Q: What is the target, and where does the binder sit?

A: It is homoarginine-6-hydroxylase 2-ODD-C23.2 from Arabidopsis thaliana. A helical, 114-residue minibinder lies against loops and helices bearing many charged side chains and a few aromatic ones. Every structure and outcome here is a computed prediction, not a measurement.

Q: Here is the target: MVIYHRKVVFTYVRAKRFYHFLNIEMVTDFKSLLPVIDISPLLAKCDDFDMAEDAGVVEVVGKLDRACRDVGFFYVIGHGISDDLINKVKEMTHQFFELPYEEKLKIKITPTAGYRGYQRIGVNFTSGKQDMHEAIDCYREFKQGKHGDIGKVLEGPNQWPGNPQEYKDLMEKYIKLCTDLSRNILRGISLALGGSPYEFEGKMLRDPFWVMRIIGYPGVNQENVIGCGAHTDYGLLTLINQDDDKTALQVKNVDGDWIPAIPIPGSFICNIGDMLTILSNGVYQSTLHKVINNSPKYRVCVAFFYETNFEAEVEPLDIFKEKHPRKETSQVAKRVVYGQHLINKVLTTFANLVENS

And the starting binder, where all mutations are made: DERVKRLIEFAEELLKEAEELIKNGDLEEAIKAAEWLLLEVKYLIFLARMLMEQGDLEAARRLLQAATELINAAQEIVDAALKLNPDSEEAKRLLEEVKKLIDRLEQLLEEIKN

Predicted structure:
């Protein structure tokens, strides 16, 4: 017994996995399978011209680099967004989804509403299987004509719930804070890749588009109900604000195992997307994740997607090609304008939604 | 070197775009252009510090001179915005950022003398 125990402890990586498998409460360093990163040192300096030299920033940058090279998912704490605001976002979302169906349909997604609005339970499919969720789709608003004929499809205001009455003002404040937070995290990620802080704020990236999905997952009485099928995120960075009381998000690690993203109150879950993979010249890989519901409780998740400029044509950034050269062109796929890709997804999703109604 | 020339050319393009937005009376877009000018200033300062550390003081001085031109343009936009709307929180924020960046630029130019 002593000999076996010593051999398990001798291999740190295997010991970490062994204690997690046993679910031993005494190994607190293994409670979370995902890194927890306090970004407050980064935020304190992110507007300073000498931020790259600050010892606190250097420490955060190292943690970001390891997380993005490994699983591509991490918890963010010390982000400066109040617990009150984070919780009110979820609380008011619960109140909206609890309304009668007819009230929710008042903000129903339509082409004339710019493909913004409410989607009922059961109209979304991933890989041919029904996703058991309802949602509100929101996009960055922009002036008429700004993005040409392609952007005309998404023109117009978001359709915010009128009940609860303060929902719009709350969510617009929240979106501004998430946009600023995402930009500041991306400054840390830029440094982690060996660039300046501002590599993700260049000409095609400095006026970012954003997407928000406000998602409700009905409670279930059976195991392994698909709330959202496995996928990667398309953009640069995602911030997830989810209910605290049940684990449903699962993330595929580098070993090919699905691991739970256990909620940490007051944190965001943060992950990298496909555009960041391309821009980093493949150094950071976007991560497969899914939502599996095993709880009788209704669960809310508010996902904020930080993207490129609408018109961006995405390719590896020159500085990262130089610092992280690759011989094989794994990203040789067609260079699609981000906005064109987004519109194609929006139109395809809506056509499928109509067909399955 | 050639990267420095490209950076200066990009700064000149930004200045032209900002001037056209002001001429067309699109104040909201001009304020956004000022934000982008100041972002470019921060990038130029970062590169100038790297060049100073490598001992290439002439290239660093050229980037800081370009940054000075961008700061001056951004300040003109912000001053115009505050004249038209003294209560603009965005223009007030940008004015404070301009002041901070001018101080940092002066510090770096003084360091080059030593």
């Amino acid at each position: 017994m002593v000999i076996y125990h010593r051999k398990v402890v001798f291999t740190y990586v295997r010991a970490k996995r062994f204690y997690h498998f046993l679910n031993i409460e005494m190994v607190t360093d293994f409670k979370s399978l995902l890194p927890v990163i306090d970004i407050s040192p980064l935020l304190a300096k992110c507007d300073d011209f000498d931020m790259a030299e600050d010892a606190g920033v250097v420490e955060v940058v190292g943690k970001l680099d390891r997380a993005c090279r490994d699983v591509g998912f991490f918890y963010v704490i010390g982000h400066g967004i109040s617990d009150d605001l984070i919780n009110k976002v979820k609380e008011m979302t619960h109140q909206f989804f609890e309304l009668p169906y007819e009230e929710k349909l008042k903000i129903k997604i339509t082409p004339t509403a710019g493909y913004r609005g409410y989607q009922r339970i059961g109209v979304n499919f991933t890989s041919g299987k029904q996703d058991m969720h309802e949602a509100i789709d929101c996009y960055r608003e922009f002036k008429q004509g700004k993005h040409g004929d392609i952007g005309k499809v998404l023109e117009g205001p978001n359709q915010w719930p009128g009940n609860p009455q303060e929902y719009k003002d709350l969510m617009e404040k929240y979106i501004k804070l998430c946009t600023d937070l995402s930009r500041n995290i991306l400054r840390g990620i830029s440094l982690a890749l060996g660039g300046s802080p501002y590599e993700f704020e260049g000409k095609m990236l400095r006026d970012p588009f954003w997407v928000m999905r406000i998602i409700g997952y009905p409670g279930v009485n059976q195991e392994n109900v698909i709330g959202c099928g496995a996928h990667t995120d398309y953009g640069l960075l995602t911030l997830i604000n989810q209910d605290d009381d049940k684990t449903a998000l699962q993330v595929k690690n580098v070993d090919g195992d699905w691991i739970p993203a256990i909620p940490i109150p007051g944190s965001f879950i943060c992950n990298i997307g496909d555009m960041l993979t391309i821009l980093s010249n493949g150094v950071y890989q976007s991560t497969l994740h899914k939502v599996i519901n095993n709880s009788p409780k209704y669960r809310v998740c508010v996902a904020f997607f930080y993207e490129t400029n609408f018109e961006a044509e995405v390719e590896p950034l020159d500085i990262f090609k130089e610092k992280h050269p690759r011989k094989e062109t794994s990203q040789v796929a067609k260079r699609v304008v981000y906005g064109q890709h987004l519109i194609n997804k929006v139109l395809t999703t809506f056509a499928n939604l109509v067909e399955n109604s | 070197d050639e990267r420095v020339k490209r950076l200066i050319e990009f700064a000149e393009e930004l200045l032209k775009e900002a001037e056209e937005l002001i001429k067309n009376g699109d104040l909201e877009e001009a304020i956004k252009a000022a934000e982008w000018l100041l972002l470019e200033v921060k990038y130029l300062i970062f590169l100038a510090r790297m060049l100073m550390e490598q001992g290439d003081l002439e290239a660093a001085r050229r980037l800081l001179q370009a940054a000075t031109e961008l700061i001056n343009a951004a300040q003109e936009i912000v001053d115009a915005a505050l004249k038209l709307n003294p209560d603009s929180e965005e223009a007030k924020r940008l004015l404070e950022e301009v002041k901070k960046l001018i101080d940092r630029l002066e510090q770096l130019l003084e360091e080059i003398k030593n």

The first variant has tyrosine in place of Leu14, arginine in place of Trp36 and glutamine in place of Leu39. On the target, these originally graze Arg206, cover Arg206 and Asp207, and contact Tyr198 and Glu201, respectively. Is it a weaker binder?

A: Yes, it is predicted to be far weaker, and cannot be placed reliably. Losing hydrophobic packing is a plausible cause, though no single mutation can be blamed.

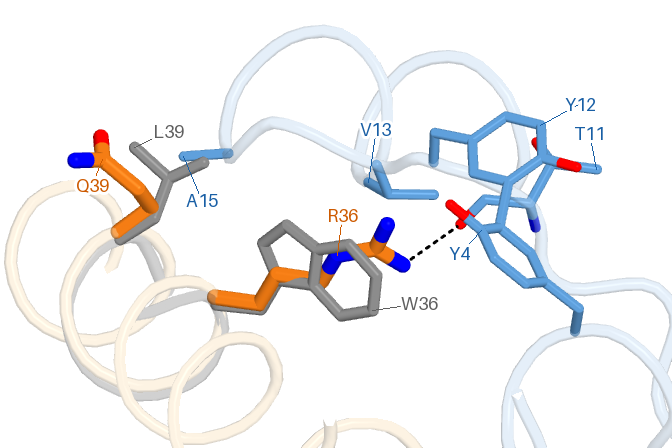
Arginine in place of Trp36 and glutamine in place of Leu39, with the old binder overlaid on the new pose (old side chains gray, new orange) and target Tyr4, Tyr12 and Val13 in blue. Here and below, any dashes link polar atoms that lie close in one sampled model; the discussion ignores those that don't recur across predictions.

Q: Take tryptophan in place of Leu14, lysine in place of Trp36, methionine in place of Lys42 and serine in place of Phe46. Lys42 meets target Tyr198 near Arg187, and Phe46 covers target Ser196 and Pro197. Is association less stable?

A: Yes, much less stable in the prediction, again with an uncertain pose. Removing two aromatic contacts may be responsible.

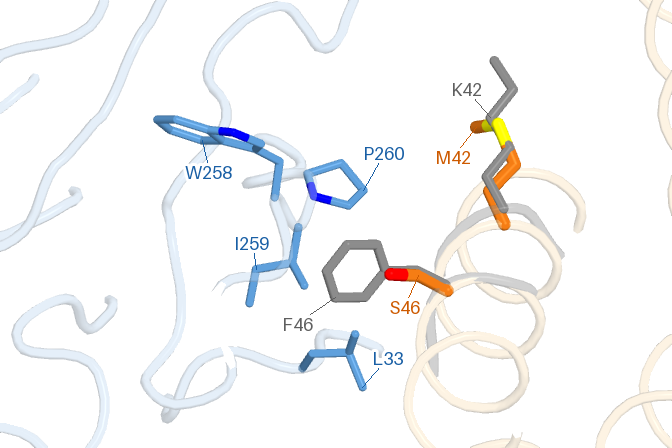
Serine in place of Phe46 and methionine in place of Lys42, with the old binder overlaid on the new pose, by target Leu33, Trp258 and Pro260.

Q: Consider tyrosine in place of Phe10, which rests on target Lys203 and Arg206, and leucine in place of Glu13, Ala66, Ala73 and Ala80, which lack steady contacts. Better, worse or the same?

A: Predicted binding is slightly better, making this the current lead. Tyr10 keeps the packing and hydrogen-bonds to Arg206, while Leu13 grazes Lys203. Binder Arg6, Glu17 and Tyr43 gain polar links to target Asp318, Arg206 and Glu199, respectively. These may help, but the five mutations share the credit.

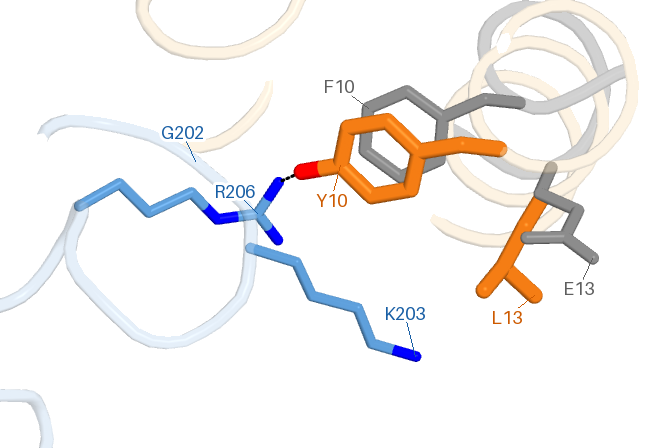
Tyrosine in place of Phe10 and leucine in place of Glu13, by target Lys203 and Arg206.

Q: At those same contacts, do leucine in place of Tyr10 and glutamate in place of Leu13 give the target a stronger partner?

A: No, a weaker one is predicted. Glu13 forms a salt bridge with target Lys203, but binder positions 10 and 17 both lose target Arg206, which may outweigh it.

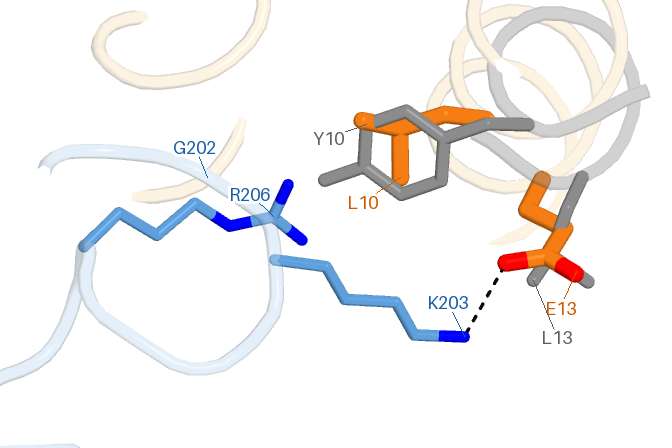
Leucine in place of Tyr10 and glutamate in place of Leu13, by target Lys203 and Arg206.

Q: Say what phenylalanine in place of the hydrogen-bonding Tyr10 does, again with glutamate in place of Leu13.

A: It slightly loosens the modelled interaction. Glu13 bridges to target Lys203, and Phe10 keeps the packing without the hydrogen bond. The ring's reach to target Arg206 may explain why it costs less than leucine.

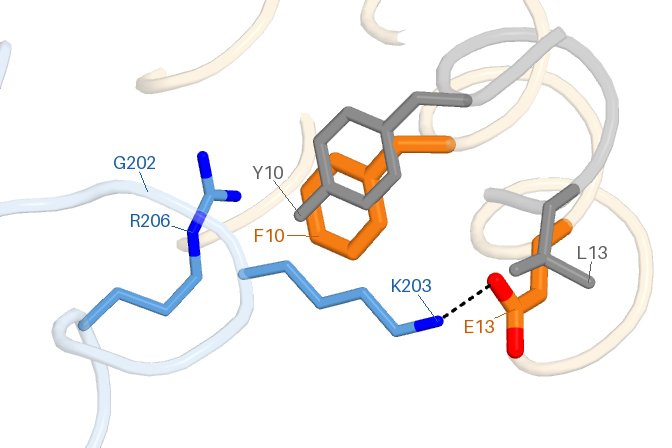
Phenylalanine in place of Tyr10 and glutamate in place of Leu13, by target Lys203 and Arg206.

Q: Next come leucine in place of Tyr10, aspartate in place of Leu13 and tryptophan in place of Glu17, which pairs with target Arg206. Is binding weaker?

A: Not weaker, just equivalent, as modelled. Leu10 contacts target Lys203, Asp13 brushes it, and Trp17 has no steady partner. Binder Leu39 and Glu40 pick up Arg206, perhaps compensating.

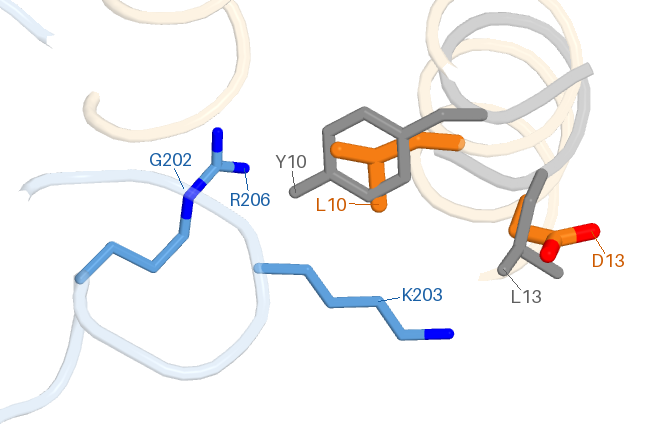
Leucine in place of Tyr10 and aspartate in place of Leu13, by target Lys203 and Arg206.

Q: Another variant has alanine in place of Tyr10 and Leu101, glutamate in place of Leu13 and Leu47, and leucine in place of Ala30. Leu101 touches target Phe49; Ala30 and Leu47 have no steady contacts. Is association less stable?

A: No, it is predicted to be far more stable, and this becomes the current lead. Glu13 packs and pairs with target Lys203, while binder Arg3 and Arg6 gain bridges to target Glu199 and Glu322. Ala101 retains Phe49. Better charge pairing may explain the gain, although Ala10 loses contact and Glu47 approaches the like-charged Glu199. No mutation's effect is isolated.

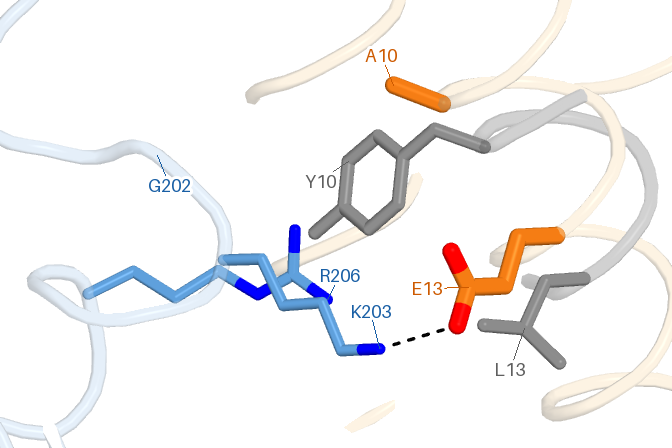
Alanine in place of Tyr10 and glutamate in place of Leu13, by target Lys203 and Arg206.

Q: Is methionine in place of Ala10 with lysine in place of Glu19 better, worse or the same? Neither old residue holds the target.

A: The same, by prediction. Neither new one holds it either, which probably explains why.

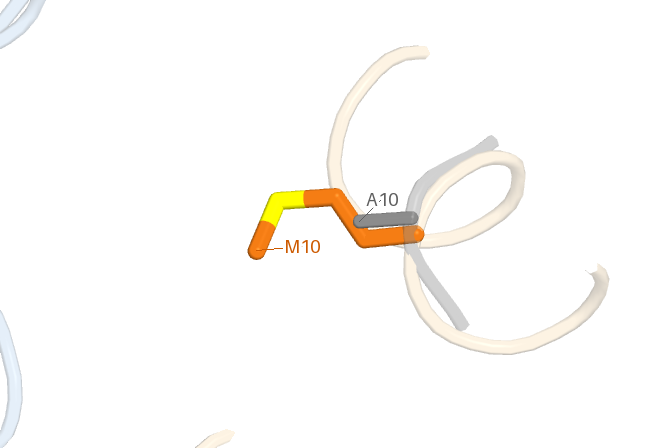
Methionine in place of Ala10, with no target residue close enough to draw.

Q: Does tyrosine in place of Glu47, that acid beside target Glu199, make a stronger partner?

A: No, an equivalent one is expected. Tyr47 lies against target Ser196 and hydrogen-bonds to Glu199, but binder Arg3 switches from Glu199 to Glu322, suggesting an even trade.

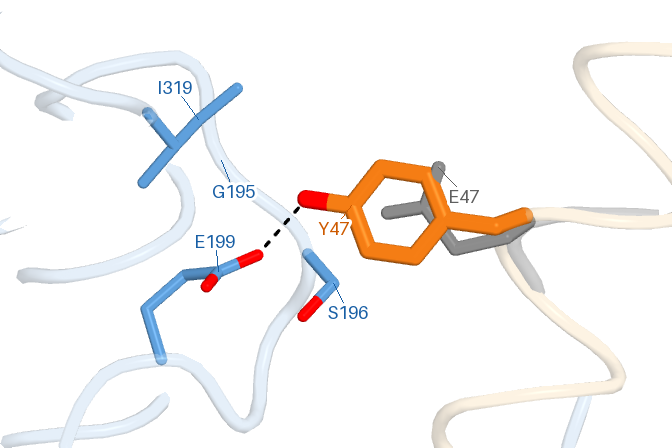
Tyrosine in place of Glu47, by target Ser196, Glu199 and Ile319.

Q: Binder Arg3 meets target Glu199 and Ile319, and binder Arg49 bridges to target Asp50 and Glu53. What do lysine in place of Arg3 and asparagine in place of Arg49 do?

A: Nothing notable; the predicted interaction holds. Their salt bridges vanish, as do those of binder Arg6. Binder Lys32 gains one with target Asp207, but the contacts don't fully explain this tolerance.

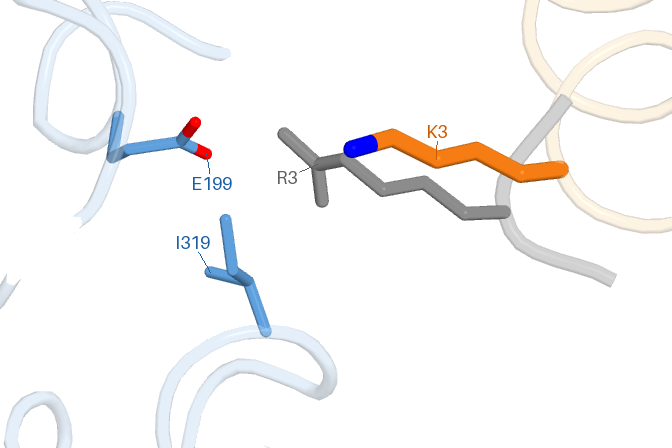
Lysine in place of Arg3, by target Glu199 and Ile319.

Q: Does methionine in place of Ala33, which has no steady target contact, weaken binding?

A: No, computed binding is equivalent, probably because methionine also stays out of the interface.

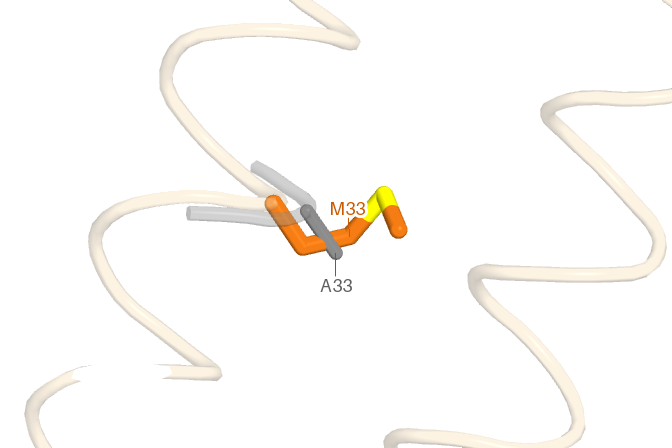
Methionine in place of Ala33, with no target residue close enough to draw.

Q: Does lysine in place of the noncontacting Glu19, plus tyrosine in place of Glu47 near target Glu199, destabilize association?

A: No, predicted stability is about the same, so the current lead stays. Tyr47 again bonds to Glu199 as binder Arg3 leaves it, apparently another even trade.

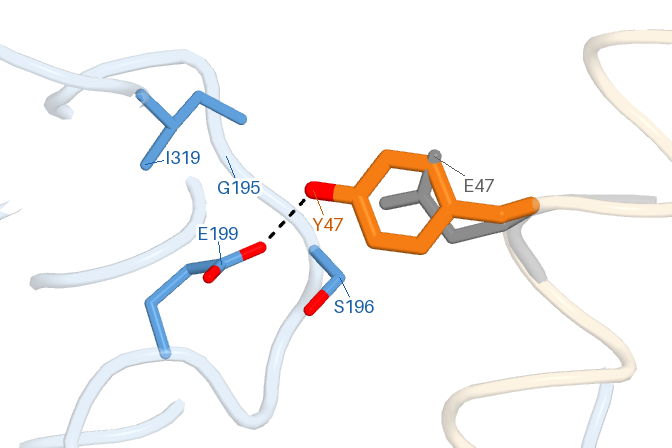
Tyrosine in place of Glu47, by target Ser196, Glu199 and Ile319.

Q: How does aspartate in place of Glu35 with isoleucine in place of Leu39 compare? Glu35 lacks steady contacts; Leu39 rests on target Tyr198 and Glu201.

A: Predicted binding is better, and this becomes the current lead. Ile39 keeps the same partners and Asp35 has none, but binder Leu14 and Glu29 gain target Arg206 and Lys143, respectively. Either mutation might subtly reseat the helices.

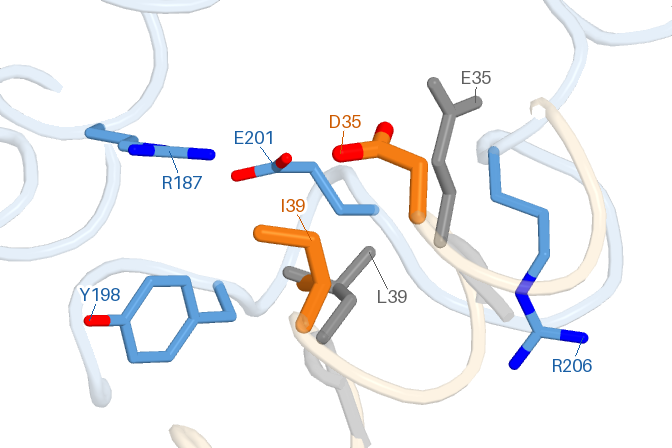
Isoleucine in place of Leu39 and aspartate in place of Glu35, by target Tyr198, Glu201 and Arg206.

Q: Binder Glu40 only brushes target Arg206. Does aspartate in place of Glu40, with tyrosine in place of Glu47, give a stronger partner?

A: No, a weaker one, as modelled. Asp40 bridges to Arg206 and Tyr47 bonds to target Glu199, but binder Glu17 and Arg6 lose their bridges to target Arg206 and Glu322. Since Tyr47 alone is neutral in the previous lead, suspicion falls on Asp40.

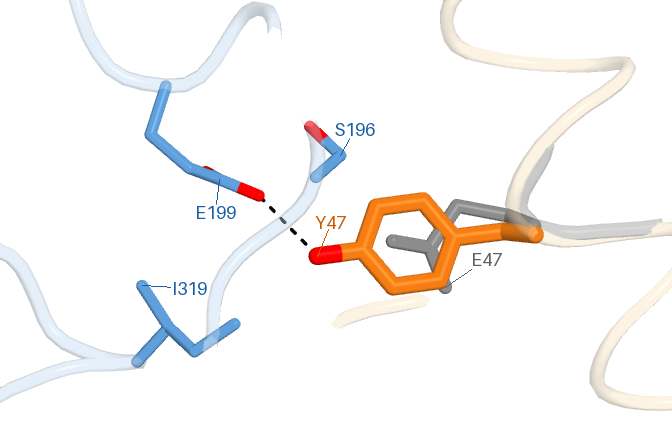
Tyrosine in place of Glu47, by target Ser196, Glu199 and Ile319.

Q: Say what happens with aspartate in place of Glu40, tyrosine in place of Glu47 and leucine in place of Ile39, which contacts target Tyr198 and Glu201.

A: The predicted interaction loosens. Leu39 and Asp40 engage target Arg206, while binder Leu14 and Glu17 lose it. That exchange seems unfavorable here.

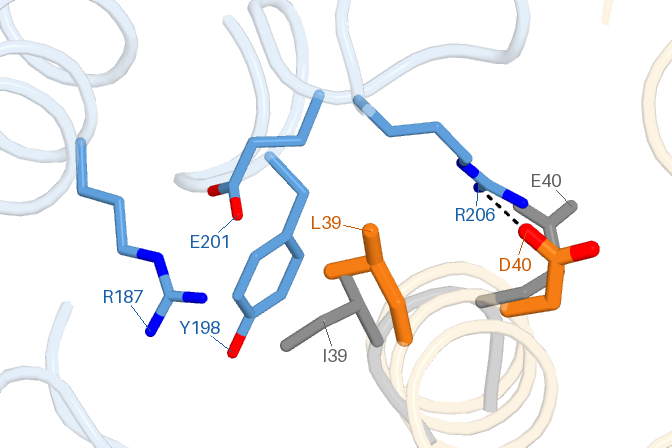
Leucine in place of Ile39 and aspartate in place of Glu40, by target Tyr198, Glu201 and Arg206.

Q: Which design is best overall?

A: The lead that introduces Asp35 and Ile39, predicted to bind far better than the start, with a confidently modelled interface. It also carries Ala10, Leu30, Glu47, Leu66, Leu73, Leu80 and Ala101.

Its sequence: DERVKRLIEAAEELLKEAEELIKNGDLEELIKAADWLLIEVKYLIFEARMLMEQGDLEAARRLLQLATELINLAQEIVDLALKLNPDSEEAKRLLEEVKKAIDRLEQLLEEIKN

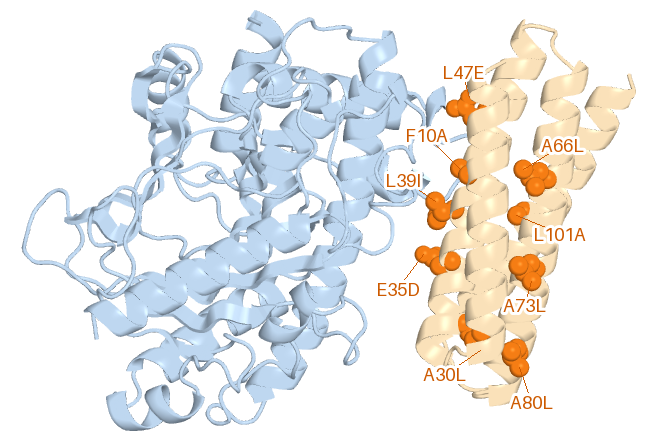
The final complex, with the target pale blue, the binder pale orange and side chains that differ from the start as orange spheres.

Q: What does this target want from a binder?

A: The predictions favor an aromatic and hydrophobic center on the binder's second helix: Trp36 against target Arg206 and Asp207, Ile39 against target Tyr198 and Glu201, and Tyr43 and Phe46 over the target's Ser196 to Glu199 stretch. Binder Ile45, Ala101 and Arg104 gather around target Phe49.

Around that center they favor complementary charges, with binder Glu13, Glu17 and Glu29 facing target Lys203, Arg206 and Lys143. The bridges from binder Arg3, Arg6 and Arg49 appear more dispensable, position 10 needs no ring in the later designs, and position 47 accepts glutamate or tyrosine. They disfavor combinations that replace the central hydrophobic residues with polar ones, and those that shorten binder Glu40 to aspartate, despite the new salt bridge.